Side-chain swaps in a minibinder for a Corynebacterium HAD hydrolase

A histidine set between two prolines marks the site on our target, a family IA HAD hydrolase from Corynebacterium. The binder is a helical miniprotein of 75 residues. Every structure and binding outcome here comes from computation, and none has been measured.

Target sequence: MPKLLFDLYGVLLRPATPEAHAELERFLAPANPEAFWEAYNFFRPDYDAGIFSDSHYWNEIAARAGMEPIDCAGAVACENQYLLEADPEMVALVKGLIGEGFSVGILSNIPTTLAEQVRAQHPWLTECAAVTLSCDIGVAKPHPEAYRVAVDALAAQPKDTHFFDDSIDYIEGATYCGLHTHLFTGIDSAREVLRGLE

Starting binder: MSEVIEFLKELAEKKGGILKERYDELVKFYGLKDPEKRKHAIERFRDNPKVQEKLRKYYGFDDEDIEALKEVVNR

Computed backbone of the complex, before any changes:
Amino acid sequence: MPKLLFDLYGVLLRPATPEAHAELERFLAPANPEAFWEAYNFFRPDYDAGIFSDSHYWNEIAARAGMEPIDCAGAVACENQYLLEADPEMVALVKGLIGEGFSVGILSNIPTTLAEQVRAQHPWLTECAAVTLSCDIGVAKPHPEAYRVAVDALAAQPKDTHFFDDSIDYIEGATYCGLHTHLFTGIDSAREVLRGLE
Amino acid sequence: MSEVIEFLKELAEKKGGILKERYDELVKFYGLKDPEKRKHAIERFRDNPKVQEKLRKYYGFDDEDIEALKEVVNR
């Protein structure tokens, strides 16, 4: 039976919306929003990998973007409030797969504070065979070791593992590691792939 | 050409093993060919014990390799 590995954001959890990004931008009021978002994205891998704490991440952004010091706790709260909602149909799909006897794992890029909140909000994550979070393992997608750790946590081989993610870059990283890859475009596309595995 | 990339290439050829096998991964995924990403990666190689431990664990660096890398980064 194949092993199944799912992303969180954009697959099982709802990603930030344009309104959520607008609210974060409004909260921080950067003089140069383009520079803010560039810095935000530049340091995100370190934040996701648990290398930067909350304060280090937001302070580095402020320095790079030429901003006044950031209320780091406020920025975290403002951003994270929009990142806790699951897609109930996808959660039900995953629970169904587990009930059918599939080994289901998670591989997610997620910083430490958000990961704690997500685990608290979504206890169904404990039903998965493995939950591999970038902040816990110190590497993030698309780094090859993120996939290797996740596959090993499922007691699997790459060639027996099917990875679902909405990011082309993270799909490319998984392909490099020898996983079967499926770009997630919605629950119906995932169901079609999964029917072929049953 | 970055002195760090030349150092890593020579080290990979000399040591063989997992570092040689994964050299292209190291260069690609730390973004060492892009000057801005390279600068950021170099700072982490020099200063961050968690990143240094990943170099040991995932790429087969030993303590001497880490110290040699730090010297190249500090040039």

Each step makes one or more swaps in the baseline, the best binder so far, and is judged against it.

Does E25M+V51Y+K54H+Y58N reduce affinity for the target? Yes, predicted affinity falls, and the baseline stays. In binder helix 2, Glu25 forms a salt bridge with target Arg148 and a hydrogen bond with Tyr176. In helix 4, Val51, Lys54 and Tyr58 cover a target patch including Ile51 and Val139. The variant has no reliable placement, and no single swap can be blamed.

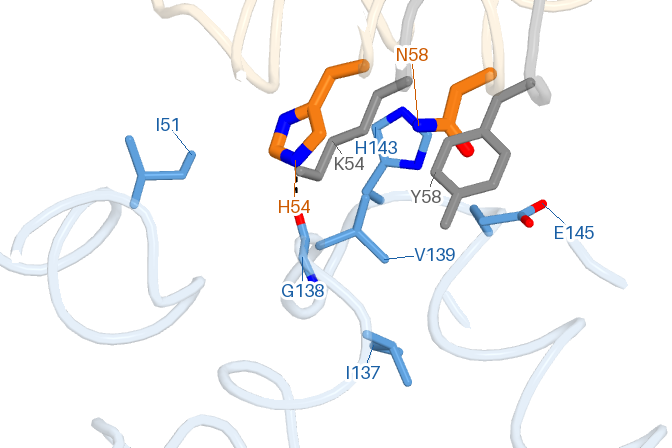
K54H+Y58N near target Gly138, Val139 and Glu145, with old side chains gray, new ones orange and target residues blue. Only one of the repeated predictions is pictured each time, with dashes for its possible hydrogen bonds; a bond that most other predictions lack is treated as absent in the text.

Is R22F+K50R likely to make the binder stickier? No, it is predicted to be less sticky. Binder Arg22, in helix 2, pairs with target Glu145, while binder Lys50, in helix 4, hydrogen-bonds to the backbone of target Gly50. Phenylalanine cannot form that charge pair, which may matter, but the variant's own contacts are uncertain.

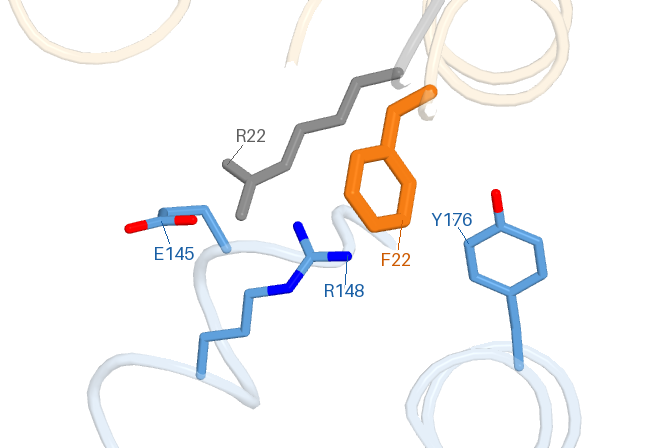
R22F laid onto the earlier pose, beside target Glu145, Arg148 and Tyr176.

True or false: R22K+E25M binds less tightly than the baseline? True, modelled binding is weaker. Lysine keeps the positive charge at binder position 22, but methionine lacks the carboxylate that Glu25 offers target Arg148 and Tyr176. That is a plausible cost, though the pair yields no dependable pose to check.

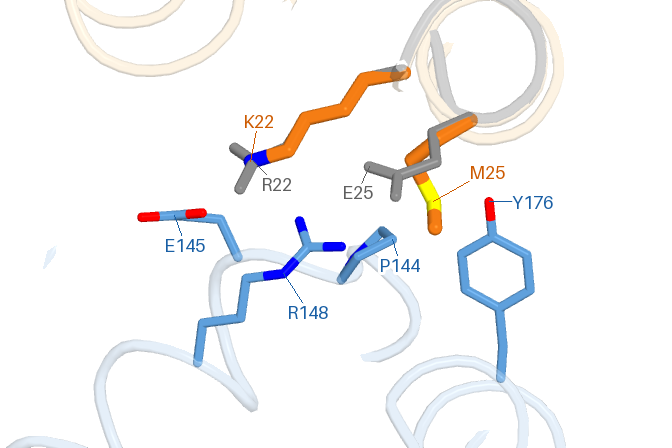
R22K+E25M laid onto the earlier pose, near target Glu145, Arg148 and Tyr176.

With H40R, is binding tightened or loosened? Tightened, by the prediction, and this becomes the baseline. In binder helix 3, His40 rests against target Phe42 and Phe43 and hydrogen-bonds to Asp46. Arginine stays against Phe42 and makes a salt bridge with Asp46, so a full positive charge probably suits this spot. The binder also shifts: its Phe29 reaches target Tyr176, and its Arg44 and Asn48 meet target Ile51, while its Lys50 and Lys54 leave target Gly50 and Gly138, respectively.

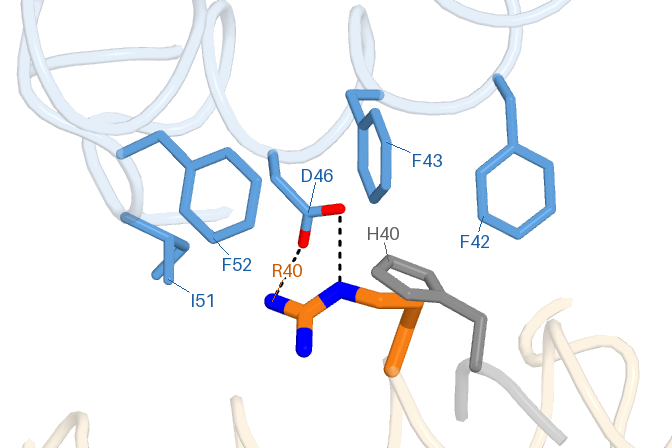
H40R among target Phe42, Phe43, Asp46 and Phe52.

How would you describe the impact of R22Q+F29Y? Strongly negative, as computed. Binder Arg22 now lies against target Arg148, and binder Phe29, also in helix 2, covers target Pro142, His143, Pro144 and Tyr176. An added hydroxyl may sit poorly among these rings, but the variant cannot be placed confidently and either swap could be responsible.

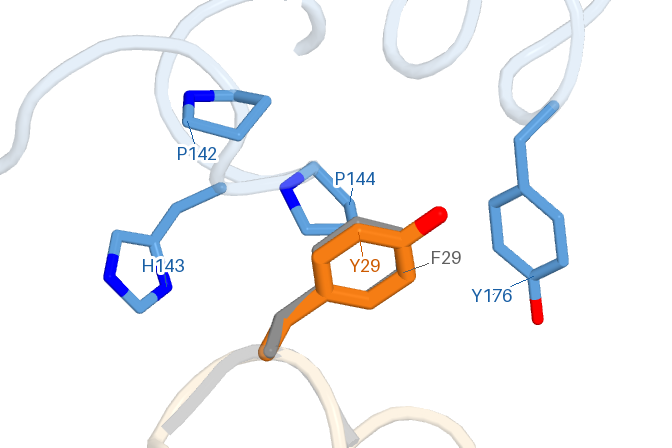
F29Y beside target Pro142, His143, Pro144 and Tyr176.

Does the E25Q variant hold onto the target as well as before? No, its predicted hold is far weaker, with no trustworthy pose. Glutamine is about the size of glutamate and can still hydrogen-bond, but it is neutral. This lone swap suggests that binder Glu25 matters for its charge, which pairs with target Arg148.

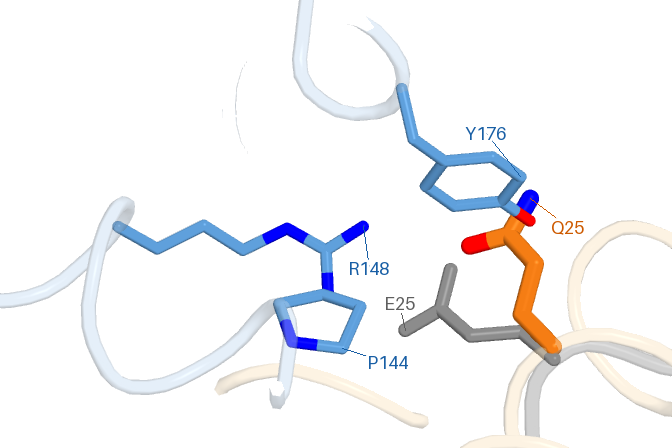
E25Q laid onto the earlier pose, with target Pro144, Arg148 and Tyr176.

Does F29I reduce affinity? Yes, computed affinity drops sharply, and the binder's position becomes uncertain. Isoleucine is hydrophobic too, so greasiness alone seems insufficient. The flat face of binder Phe29 probably fits target Pro142, His143 and Pro144 in a way a branched chain cannot.

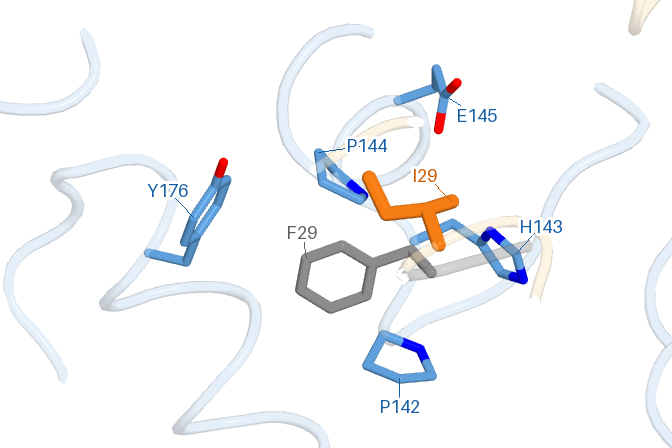
F29I laid onto the earlier pose, against target Pro142, His143 and Pro144.

Is K20E+K54L likely to make the binder stickier? Yes, much stickier in the prediction, and both swaps join the baseline. Binder position 20, in helix 2, has no lasting target contact before or after. At position 54, leucine gives up lysine's contacts with target Ile137 but stays against Val139 and Glu145. Binder Tyr58 gains hydrogen bonds to the backbone of target Arg148 and Val149, while binder Tyr59 loses one to target Glu145. A nonpolar leucine beside Val139 is a tempting explanation, but neither swap is tested alone.

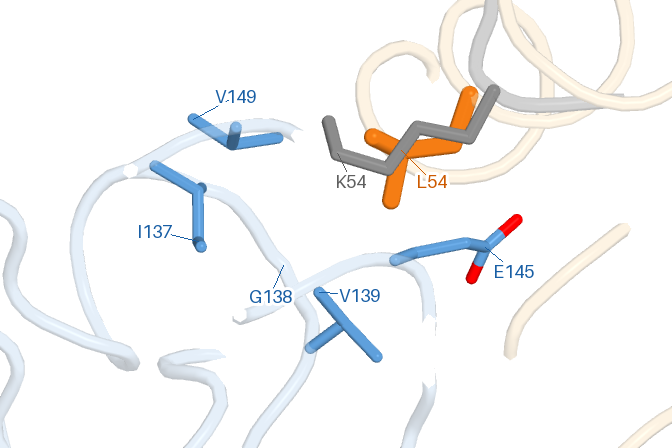
K54L near target Ile137, Val139, Glu145 and Val149.

True or false: K28R binds less tightly than the baseline? False, predicted binding is roughly equal, and the swap is not kept. Binder Lys28, in helix 2, has no steady partner, and arginine only grazes target Tyr176. Binder Phe29 picks up target Pro142, with no evident benefit.

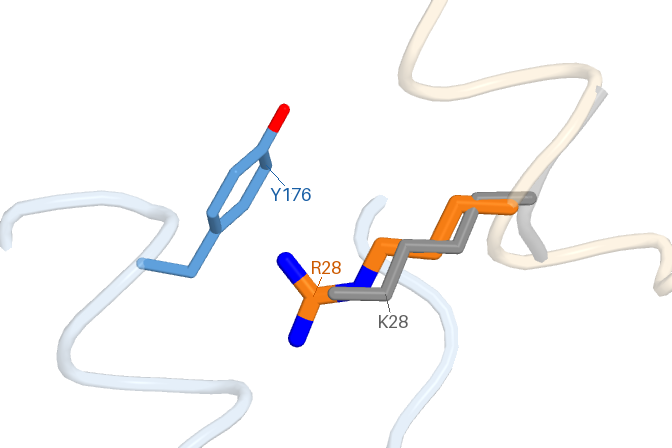
K28R beside target Tyr176.

With R22Y+Y30K, is binding tightened or loosened? Greatly loosened, as modelled, and no convincing pose emerges. Binder Tyr30, in helix 2, leans on target His143 and Glu145 and hydrogen-bonds to the latter. Lysine could in principle pair with that glutamate, but it has no ring to lay against the histidine. Losing binder Arg22 may also contribute.

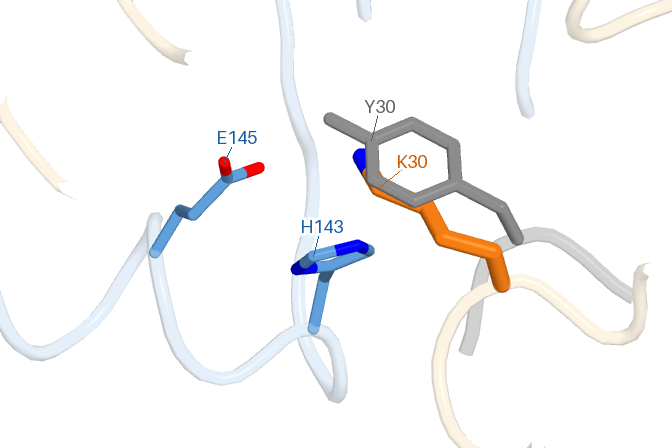
Y30K laid onto the earlier pose, near target His143 and Glu145.

What is the impact of R22Y+F29R+R40K+L54F? Very negative, by the prediction. The binder trades its Phe29 ring for a charged chain, shortens the residue that pairs with target Asp46, and puts aromatic rings where it meets target Arg148 and Val139. Losing Phe29 is a reasonable suspect after F29I, but the pose is unresolved and the effects cannot be separated.

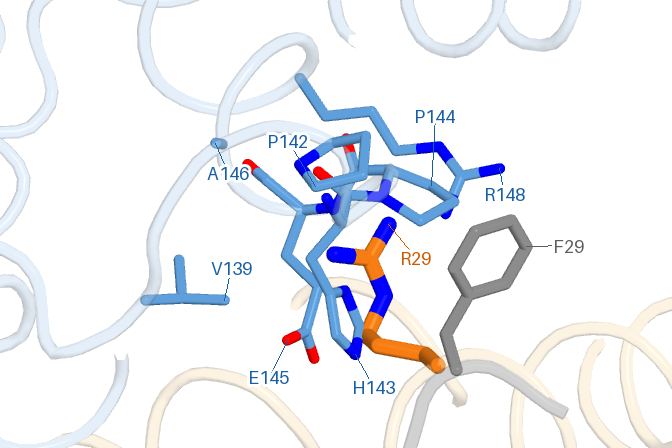
F29R laid onto the earlier pose, near target Pro142, His143, Pro144 and Glu145.

Does the V4I+I18K+K28R+V73I variant hold on as well as before? Yes, and it is predicted to hold better, so all four swaps carry forward. Binder positions 4, 18 and 73, in helices 1, 2 and 5, make no persistent target contact in either form, and Arg28 again just brushes target Tyr176. Binder Phe29 regains target Pro142, and binder Tyr59 recovers its hydrogen bond to target Glu145. Since K28R alone changes little, the benefit may be indirect; the swapped residues' own contacts do not explain it.

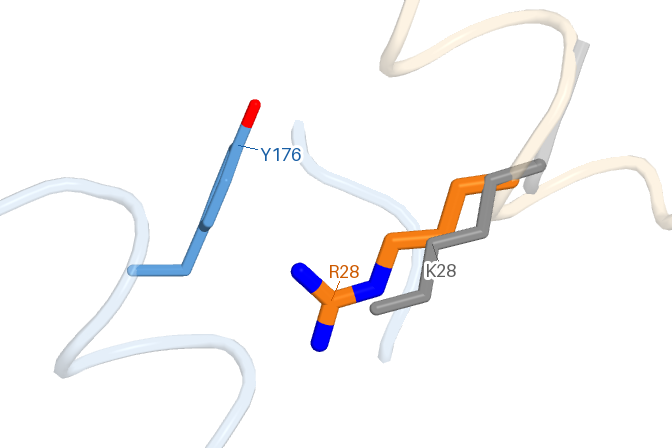
K28R next to target Tyr176.

Does F29T+E36Y+L54I+Y59H reduce affinity? Yes, expected affinity falls a long way. Binder Thr29 touches target His143 and Glu145 but leaves Pro142, Pro144 and Tyr176. In helix 3, binder Tyr36 loses glutamate's salt bridge to target Arg64, though it adds Phe43 and a hydrogen bond to Asp46. Binder Ile54 and His59 both still reach target Glu145, so the damage more plausibly comes from positions 29 and 36.

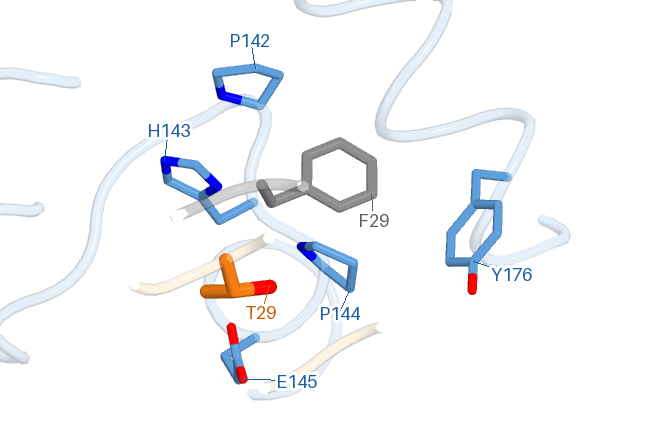
F29T among target Pro142, His143, Pro144, Glu145 and Tyr176.

Is R22Q+E36L likely to make the binder stickier? No, it is computed to be far less sticky. Binder Leu36 still rests on target Phe42 but cannot pair with Arg64, and binder Gln22 hardly reaches target Arg148. Removing the like charges at position 22 might sound helpful, but any relief appears outweighed by lost packing, the lost salt bridge, or both.

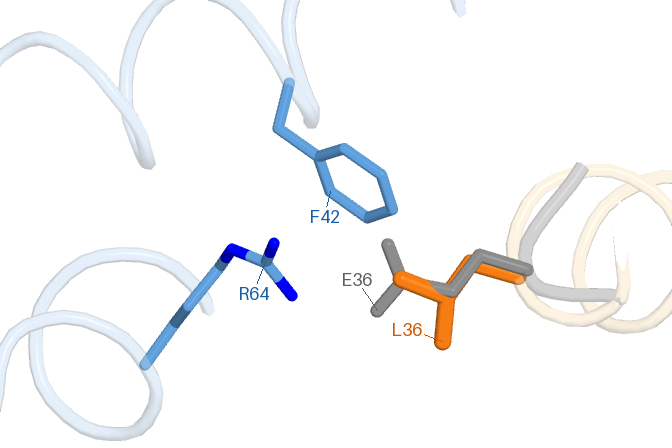
E36L with target Phe42 and Arg64.

True or false: F29W+E36Y binds less tightly than the baseline? True, predicted binding is weaker. Binder Trp29 still covers target Pro142, His143 and Pro144, but loses Tyr176 and the backbone hydrogen bond to His143. Binder Tyr36 again trades target Arg64 for Asp46, and binder Arg40 and Arg44 lose their salt bridges to that aspartate. The tyrosine may be competing with them, though the tryptophan could share the blame.

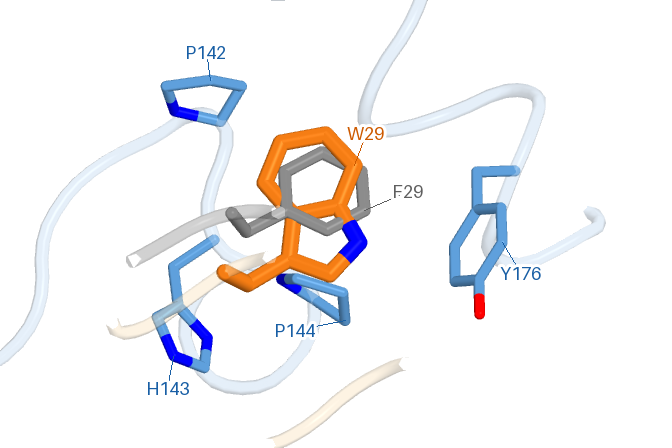
F29W beside target Pro142, His143, Pro144 and Tyr176.

With R22D+L26E+F29Y+Y30L, is binding tightened or loosened? Much loosened in the prediction, with no reliable placement. Binder Asp22 might be expected to attract target Arg148, but Glu26 puts an acid where leucine skims target Glu145. Binder Leu30 cannot hydrogen-bond to that glutamate as tyrosine does, and Phe29 is altered again. Several costs may add up.

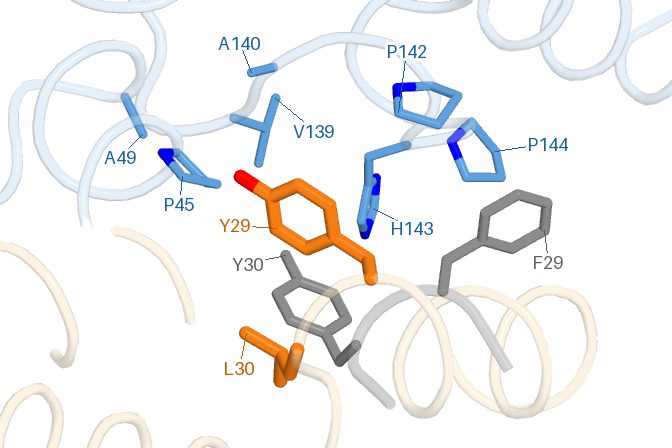
F29Y+Y30L near target Val139, Pro142, His143 and Pro144.

How would you describe the impact of E25W+F29A? Severely negative, as modelled, with the pose left in doubt. Tryptophan removes the binder's charge partner for target Arg148, and alanine removes the ring that covers target Pro142 through Pro144. The result agrees with the single swaps at both positions.

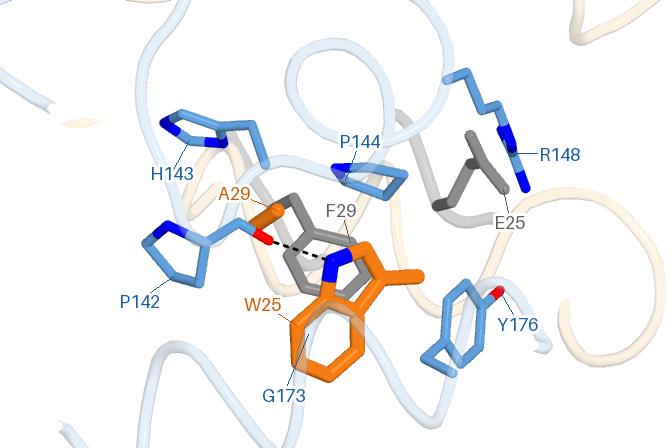
E25W+F29A among target His143, Pro144, Arg148 and Tyr176.

The best design overall carries V4I+I18K+K20E+K28R+H40R+K54L+V73I. It is predicted to bind far better than the start, with a confidently modelled interface.

Final binder: MSEIIEFLKELAEKKGGKLEERYDELVRFYGLKDPEKRKRAIERFRDNPKVQELLRKYYGFDDEDIEALKEVINR

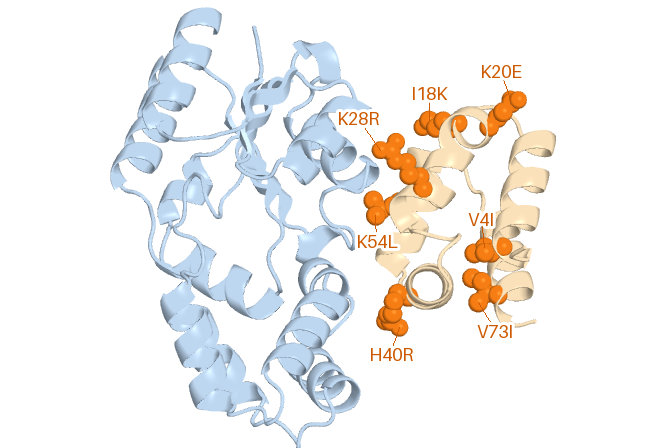
The final complex, with the target pale blue, the binder pale orange and side chains that differ from the start as orange spheres.

The predictions favor a binder with phenylalanine at position 29, against the target's Pro142, His143, Pro144 and Tyr176, and glutamate at 25, paired with target Arg148. They also favor arginine over histidine at 40, facing target Asp46. Single swaps support all three choices.

With less certainty, because the swaps come in groups, they favor binder Glu36 opposite target Arg64, Leu54 against target Val139, and Arg22 along target Arg148 despite the shared charge. Binder tyrosines at 30, 58 and 59 supply packing and hydrogen bonds around target Glu145. The changes to avoid are neutralizing position 25, replacing the ring at 29, and giving up established salt bridges for extra bulk.